Side-chain edits at a nanobody interface with a peptidase domain

A tyrosine on one strand of the target, beside a tryptophan and near several leucines, is the landmark of the site examined here. The target is a peptidase S24/S26A/S26B/S26C domain-containing protein from Streptosporangiales, possibly only one domain of it, and the binder is a nanobody. Nothing was tested at the bench, so all structures and effects on binding are a model's predictions.

The target sequence is: MRAVEVTGESMLPALRPGDWLLVRSGARIVPGSVVVARHPHRDLLIVKRAVRHEADGWWLESDNQRAAGRQDSWDFGAVPDALIVGRVVLRYWPKPSLRLGPP

The starting nanobody is: EVQLVESGGRLVRTGGSLRLSCAASGRTISNYAAGWFRQAPGKEREVVAAINPDGTDTWHADFVKGRFTISRDNAKNTVYLQMNSLKPEDTAVYYCAAMSPDPTLDPDGVYWGQGTQVTVSS

In silico complex, binder last:
Amino acid sequence: MRAVEVTGESMLPALRPGDWLLVRSGARIVPGSVVVARHPHRDLLIVKRAVRHEADGWWLESDNQRAAGRQDSWDFGAVPDALIVGRVVLRYWPKPSLRLGPP
Amino acid sequence: EVQLVESGGRLVRTGGSLRLSCAASGRTISNYAAGWFRQAPGKEREVVAAINPDGTDTWHADFVKGRFTISRDNAKNTVYLQMNSLKPEDTAVYYCAAMSPDPTLDPDGVYWGQGTQVTVSS
């Protein structure tokens, strides 16, 4: 498992900038999972909600569609499984929680 | 440079109680979040409970709520898990973790213990 900092507002209100997440690589992903992935076209990590698995990968969406600079599968399509870093299993900072937004 | 050693895991009967300890050495973990995880054979390691650095905020998984309590004693550099009303499904290896909010100090961000076996017999 690895630690990842939230740096954007695309997952508000559940995840805020400065939150620290514990991420399990190789974890089973199901619809509703919050995942960390590599952006398909930029050298950066993104945090999104897995909506459905398609032939080409996972359809990922931001919880906050009003976030500045947000991009998700509406912008770049399904994200190949190879780009999925892992499933978020805990926000451990600033307060521990597993409530990661609506079902 | 942080070493975590769990202790207290053993065989107990259904309905019994155990207290697990996680002693940290090499560095104080008083500014780390801490957690207990468990892994049963053939299952993913799952988070059981977590606690913030000063111990004022805790979280417990629903499957242990009301039965297990995480705590910490920063003067002893130790994290605890009190386990009550144990059930056979609580049988697992229990792991302690110290989780850093500063990856520049800790490249992986998380330190793990070796685990302690808890076995609950019917």

Numbering is sequential along each chain and follows no antibody scheme. Initially, the binder's three CDR loops gather around target Tyr92 and Trp93, while its framework meets target Met1, Leu22 and Arg24. Each variant is made from, and compared with, the best design so far, called the reference.

The edit W59R replaces a CDR2 tryptophan that lies across target Leu90, Pro96, Ser97 and Leu98. It is predicted to improve binding and enters the reference. Arginine keeps only Pro96 and Leu98, and binder Ala50 leaves Pro96, but binder Val47 reaches Leu98, binder Asp57 reaches Pro96, and binder Asp62 forms a salt bridge with target Arg99. A slender chain with a polar tip may let its neighbours settle more favorably.

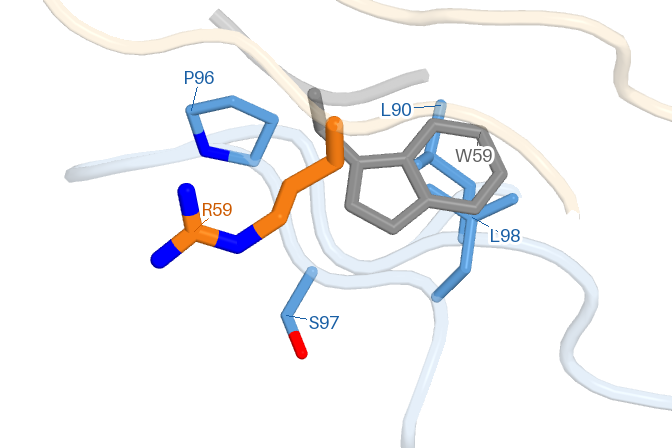
W59R beside target Leu90, Pro96, Ser97 and Leu98, with the old side chain gray, the new one orange and target residues blue. Each close-up shows one of several predicted models, with close polar atoms joined by dashes; a bond that most other predictions lack is treated as absent in the text.

P53K and M99L together alter a CDR2 proline touching target Trp93 and a CDR3 methionine touching target Leu90 and Tyr92. The modelled interaction gets stronger, and both edits are carried forward. Lysine stays on Trp93, leucine keeps Tyr92 and trades Leu90 for target Leu22, and binder Glu44 gains a salt bridge with target Arg24. Lysine suits an aromatic face and leucine a hydrophobic patch, but their contributions cannot be separated.

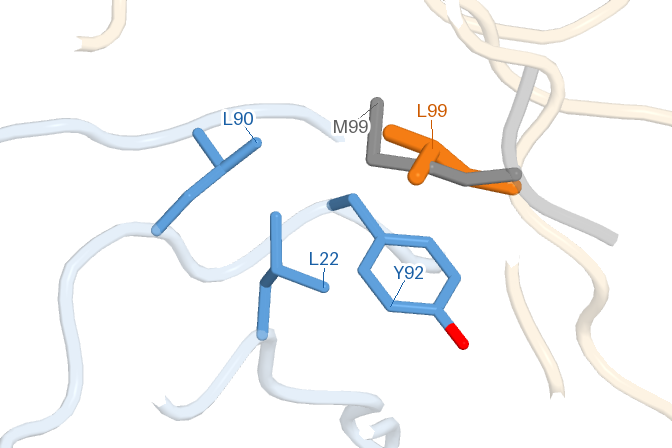
M99L with target Leu22, Leu90 and Tyr92.

T56S removes a methyl group from a CDR2 threonine that has no lasting contact with the target. Predicted affinity is essentially unchanged, and the reference stands. Serine also stays clear of the target, which probably explains the indifference.

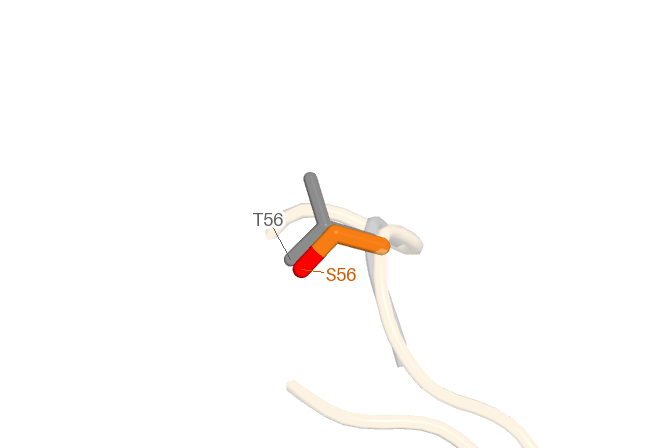
T56S, with no target residue near enough to draw.

S100I and G109A both enlarge CDR3 residues: the serine makes a backbone hydrogen bond to target Tyr92, and the glycine grazes target Ala3 and Tyr92. The variant scores far below the reference and is dropped. It cannot be placed reliably on the target, so its contacts are unknown. Either added side chain might crowd the interface or reshape the loop.

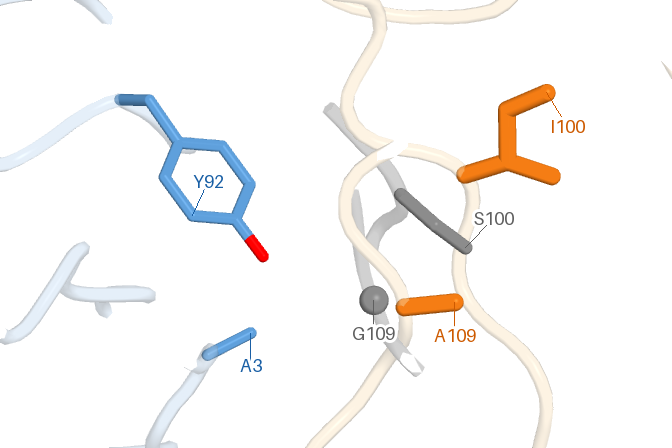
S100I and G109A laid onto the earlier design's pose, with target Ala3 and Tyr92.

L99F puts an aromatic ring where the binder's leucine meets target Leu22 and Tyr92. Predicted affinity is lower, so leucine stays. Phenylalanine retains both partners and adds target Leu90, suggesting that a broad, rigid ring can touch more of this patch while fitting it less well.

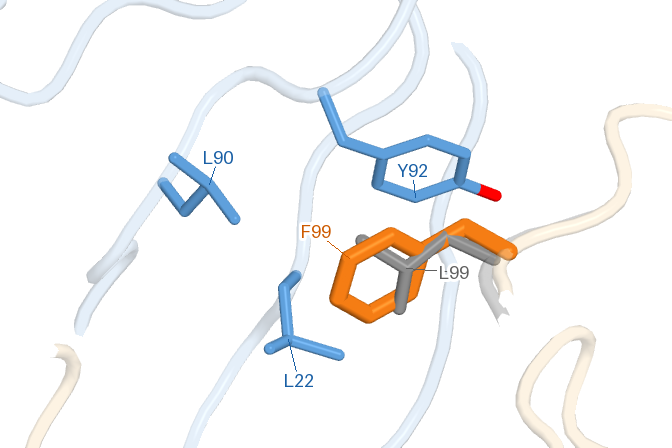
L99F among target Leu22, Leu90 and Tyr92.

D102Y replaces a CDR3 aspartate that has no regular partner on the target. The variant scores above the reference and takes its place. The tyrosine only brushes target Trp93, while binder Pro101 exchanges its backbone hydrogen bond to target Trp20 for packing against that residue. So light a contact hardly explains the gain, which may reflect a shift in the loop or the removal of a charge.

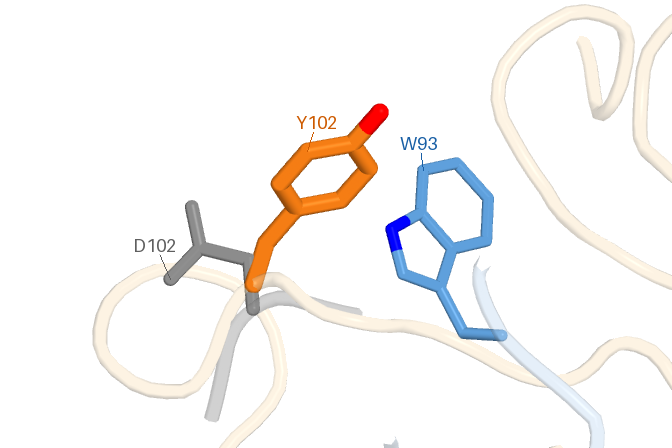
D102Y next to target Trp93.

In CDR1, A33Y substitutes a large ring for the methyl group resting on target Tyr92. This is predicted to impair binding severely, and alanine is retained. No dependable bound arrangement emerges. The likeliest reading is that the binder approaches Tyr92 too closely here to accommodate a bulky side chain.

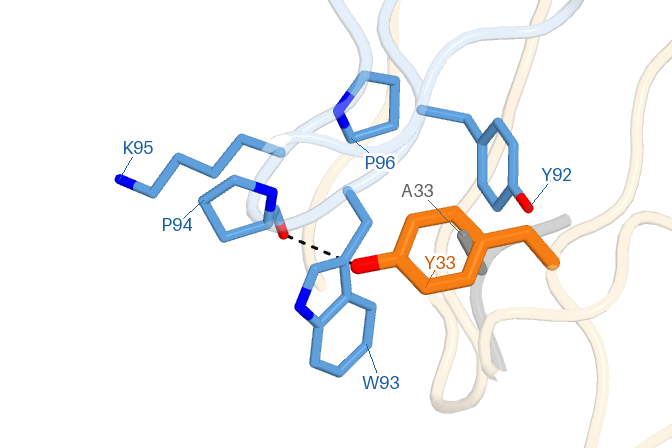
A33Y with the target stretch from Tyr92 to Pro96.

D57I is paired with L99F, changing the CDR2 aspartate against target Lys95 and Pro96 along with the leucine against target Leu22 and Tyr92. The modelled interaction gets weaker, and neither edit is kept. Isoleucine preserves the aspartate's contacts, phenylalanine again adds target Leu90, and binder Arg59 loses target Leu98. Since L99F was unfavorable alone, the loss cannot be assigned to isoleucine.

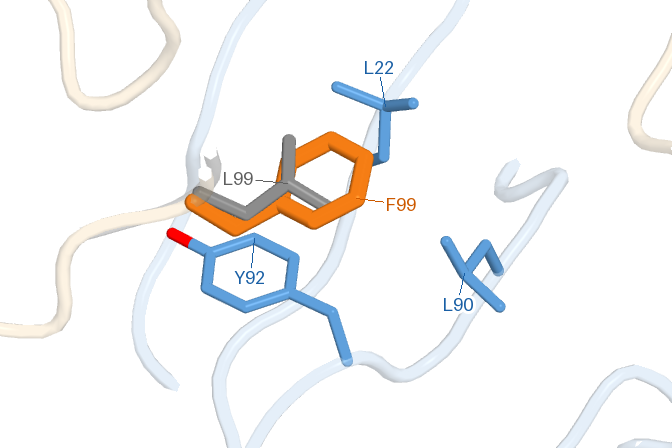
The L99F edit of this pair, with target Leu22, Leu90 and Tyr92.

D57P changes the same binder aspartate, which lies along target Lys95 and Pro96. Predicted affinity is much lower, and the edit is discarded. Proline holds neither contact. Its ring restricts the backbone and removes an amide hydrogen, so it may distort this part of CDR2 in a way that isoleucine does not.

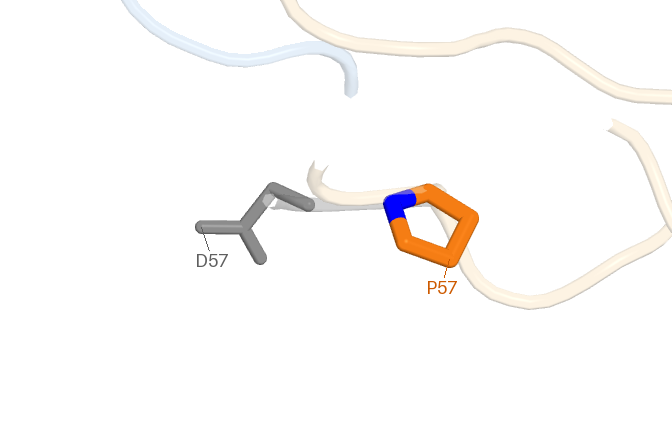
D57P, with the old binder laid onto the new pose and no target residue close enough to show.

With L99Y, tyrosine replaces the binder leucine that contacts target Leu22 and Tyr92. The variant scores far below the reference, which is unchanged. The model finds no trustworthy placement for it. Tyrosine plausibly combines the awkward bulk of phenylalanine with the cost of burying a hydroxyl group among hydrophobic residues.

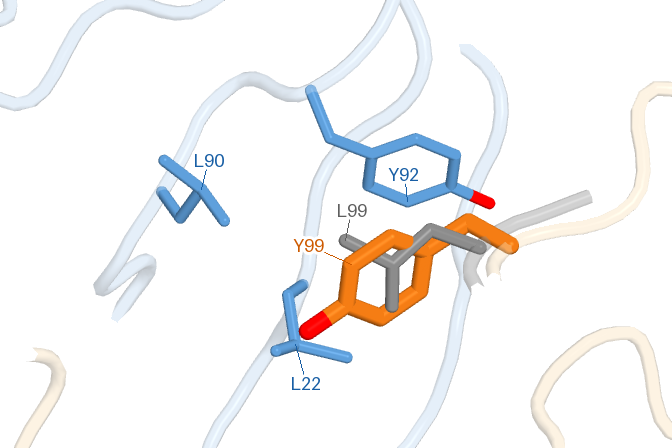
L99Y laid onto the earlier design's pose, with target Leu22, Leu90 and Tyr92.

Y32W and K53F both concern target Trp93, which the CDR1 tyrosine skims and the CDR2 lysine leans against. The modelled interaction becomes much weaker, and the pair is set aside. Phenylalanine still meets Trp93, but the new tryptophan finds no stable partner. Binder Pro101 loses target Trp20 as binder Val110 gains target Leu22, hinting at a displacement of CDR3 that either edit could cause.

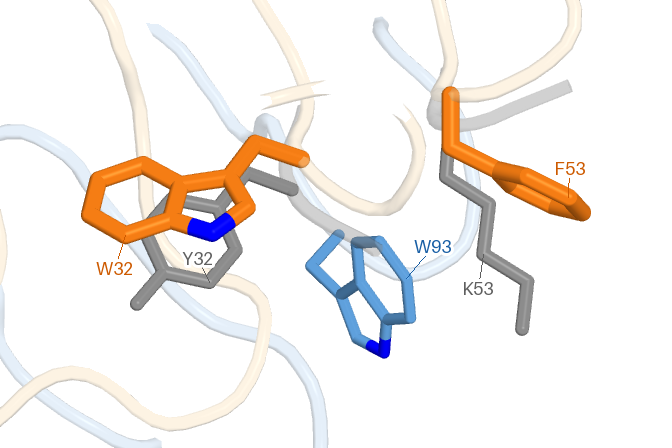
K53F and Y32W around target Trp93.

L99F returns on its own, now in a binder carrying Tyr102, again replacing the leucine on target Leu22 and Tyr92. Here it is predicted to impair binding greatly and is not adopted. The ring adds target Leu90 as before, but binder Pro101 no longer rests on target Trp20. That packing arrived with D102Y, so disturbing it may account for the larger penalty.

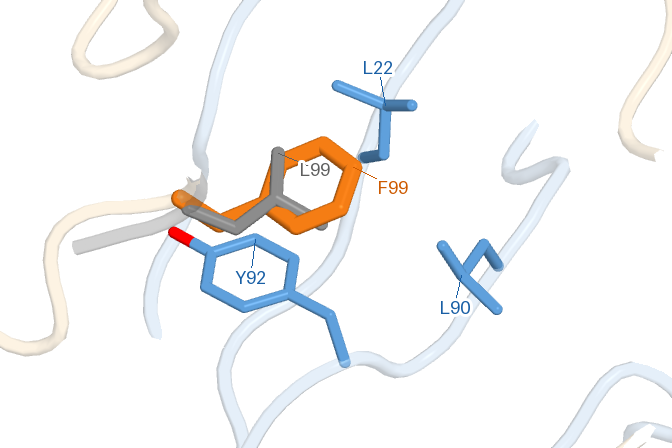
L99F in the Tyr102 binder, with target Leu22, Leu90 and Tyr92.

A33L places a branched aliphatic chain where the binder's alanine touches target Tyr92. Predicted affinity is far lower, leaving alanine in place. Leucine reaches target Tyr92, Trp93 and Pro96, and binder Arg59 gains a hydrogen bond to the Pro96 backbone. However, binder Lys53 loses Trp93 and binder Pro101 loses target Trp20. As with tyrosine at this position, the added volume seems to disrupt the surrounding fit.

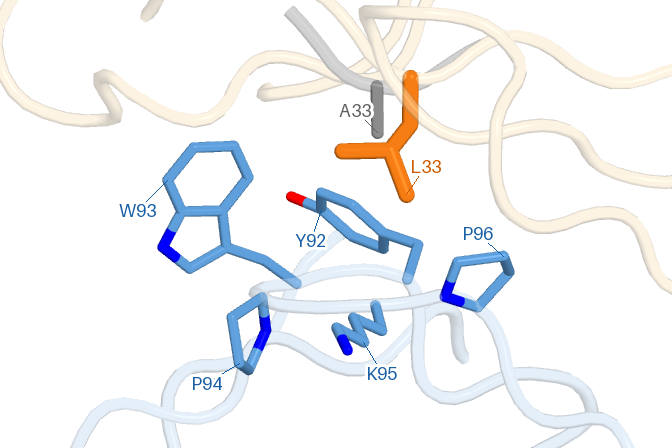
A33L facing target Tyr92, Trp93, Pro94, Lys95 and Pro96.

R59L shortens and neutralizes the binder side chain lying on target Pro96 and Leu98. The variant scores below the reference, and arginine remains. Leucine keeps both partners and adds target Ser97, while binder Ala50 replaces binder Asp57 on Pro96, much as with the original tryptophan. Backbone hydrogen bonds form to target Trp20 and Ala3, but binder Ala33 and Val47 lose target Tyr92 and Val89, respectively. A hydrophobic residue here may seat the binder less favorably.

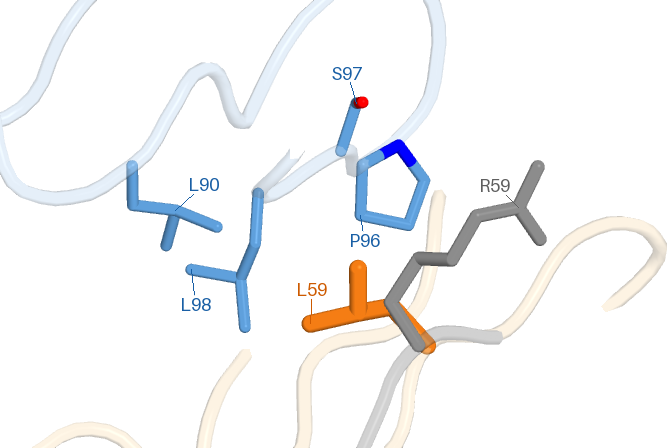
R59L with target Leu90, Pro96, Ser97 and Leu98.

K53I and S100T introduce branching near the backbone, at the binder lysine on target Trp93 and the binder serine hydrogen-bonded to target Tyr92. The modelled interaction weakens, and neither is carried forward. Both contacts survive and binder Asp108 gains a backbone hydrogen bond with target Ala3, but binder Ala33 loses Tyr92. Either branched residue could be nudging the loops out of position.

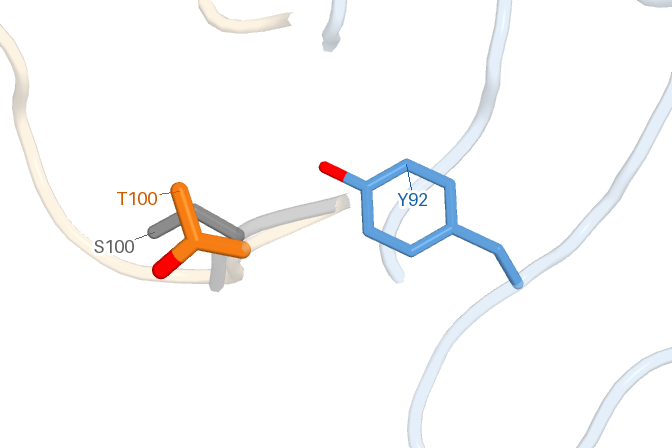
S100T beside target Tyr92.

P103K exchanges a CDR3 proline that sits against target Trp20 for a flexible, charged residue. Predicted affinity is lower, so proline is kept. Lysine still touches Trp20, but binder Pro101 reverts from packing on it to hydrogen bonding, and binder Leu99 loses target Leu22. The backbone bond between binder Asp108 and target Ala3 appears again. Proline's rigidity may help organize the loop.

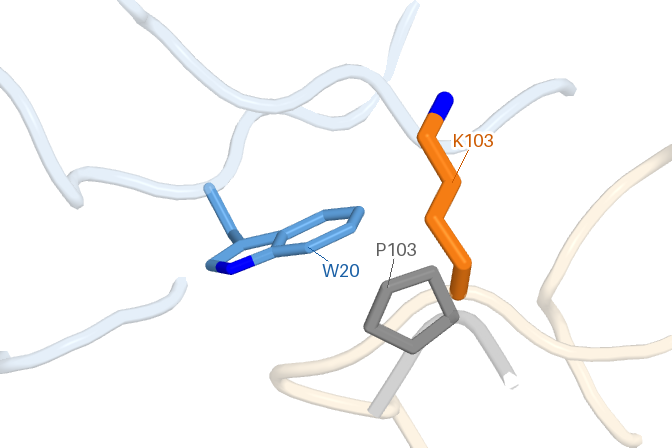
P103K against target Trp20.

R59W and L99M restore starting residues where the binder's arginine meets target Pro96 and Leu98 and its leucine meets target Leu22 and Tyr92. The combination scores far below the reference and is rejected. Tryptophan recovers its broad footprint and binder Ala50 regains Pro96, but methionine touches only Tyr92. Binder Val47 loses target Val89 and Leu98, and binder Asp57 loses Pro96. This agrees with the earlier preference for arginine, although methionine's share is unresolved.

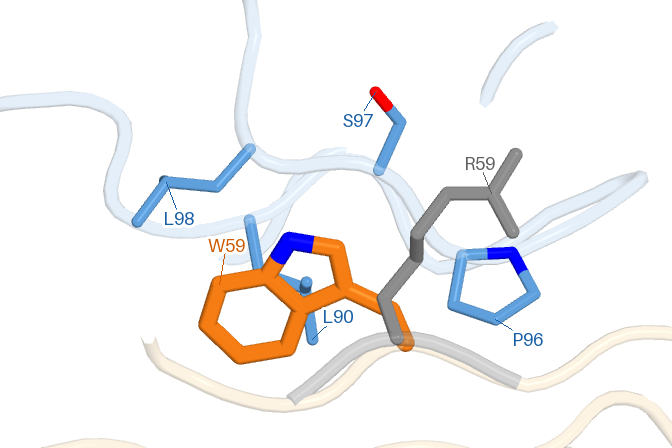
R59W with target Leu90, Pro96, Ser97 and Leu98.

P101K replaces the CDR3 proline that spans target Trp20 and Trp93. The edit is predicted to impair binding and is not retained. Lysine reaches both tryptophans, and binder Asp108 gains the backbone bond with target Ala3. The contacts do not explain the decline, though a looser loop might.

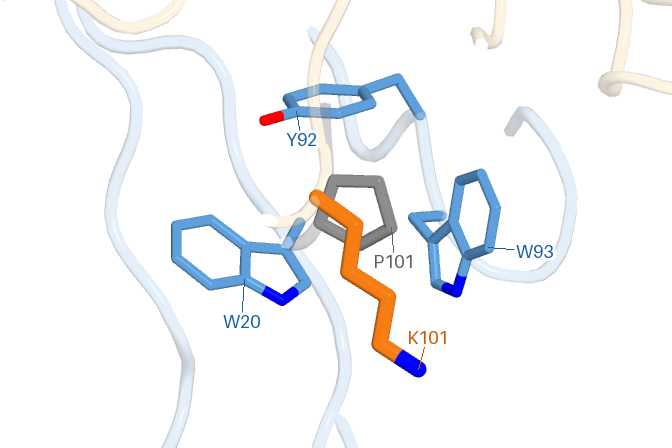
P101K among target Trp20, Tyr92 and Trp93.

The best design overall carries W59R, P53K, M99L and D102Y, and its predicted binding is far stronger than that of the starting nanobody.

Its sequence is: EVQLVESGGRLVRTGGSLRLSCAASGRTISNYAAGWFRQAPGKEREVVAAINKDGTDTRHADFVKGRFTISRDNAKNTVYLQMNSLKPEDTAVYYCAALSPYPTLDPDGVYWGQGTQVTVSS

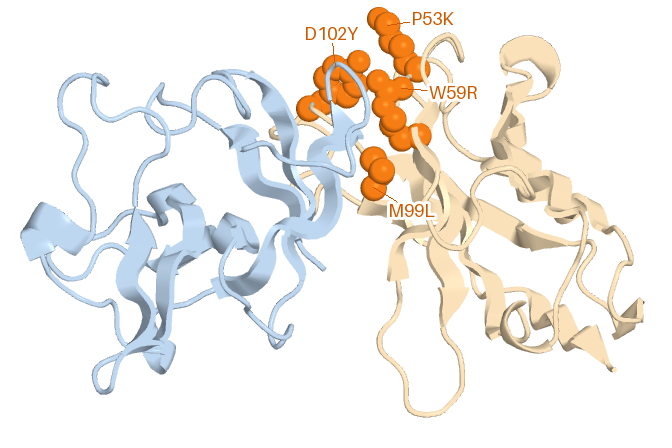
The whole final complex, with the target pale blue, the binder pale orange and side chains that differ from the start as orange spheres.

The predictions favor a binder that fits closely around target Tyr92, Trp93 and Trp20. Against Tyr92, they favor a small alanine at binder position 33 and, at 99, a leucine that also reaches target Leu22, with binder Ser100 supplying a backbone hydrogen bond. Against the tryptophans, prolines are preferred to lysines at binder positions 101 and 103, and tyrosine to aspartate at 102. Lysine at 53 is supported only by paired edits, as are the binder's small Ser100 and Gly109.

Along target Lys95 to Leu98, the preferred binder keeps Asp57 and carries arginine rather than tryptophan or leucine at 59. Its framework residues Phe37, Glu44, Arg45, Val47 and Trp112 extend the interface but were never varied. The predictions argue against bulk at binder position 33, aromatic rings at 99 and proline at 57. On this surface, a side chain that touches more of the target often scores lower, especially when its neighbours lose their own packing.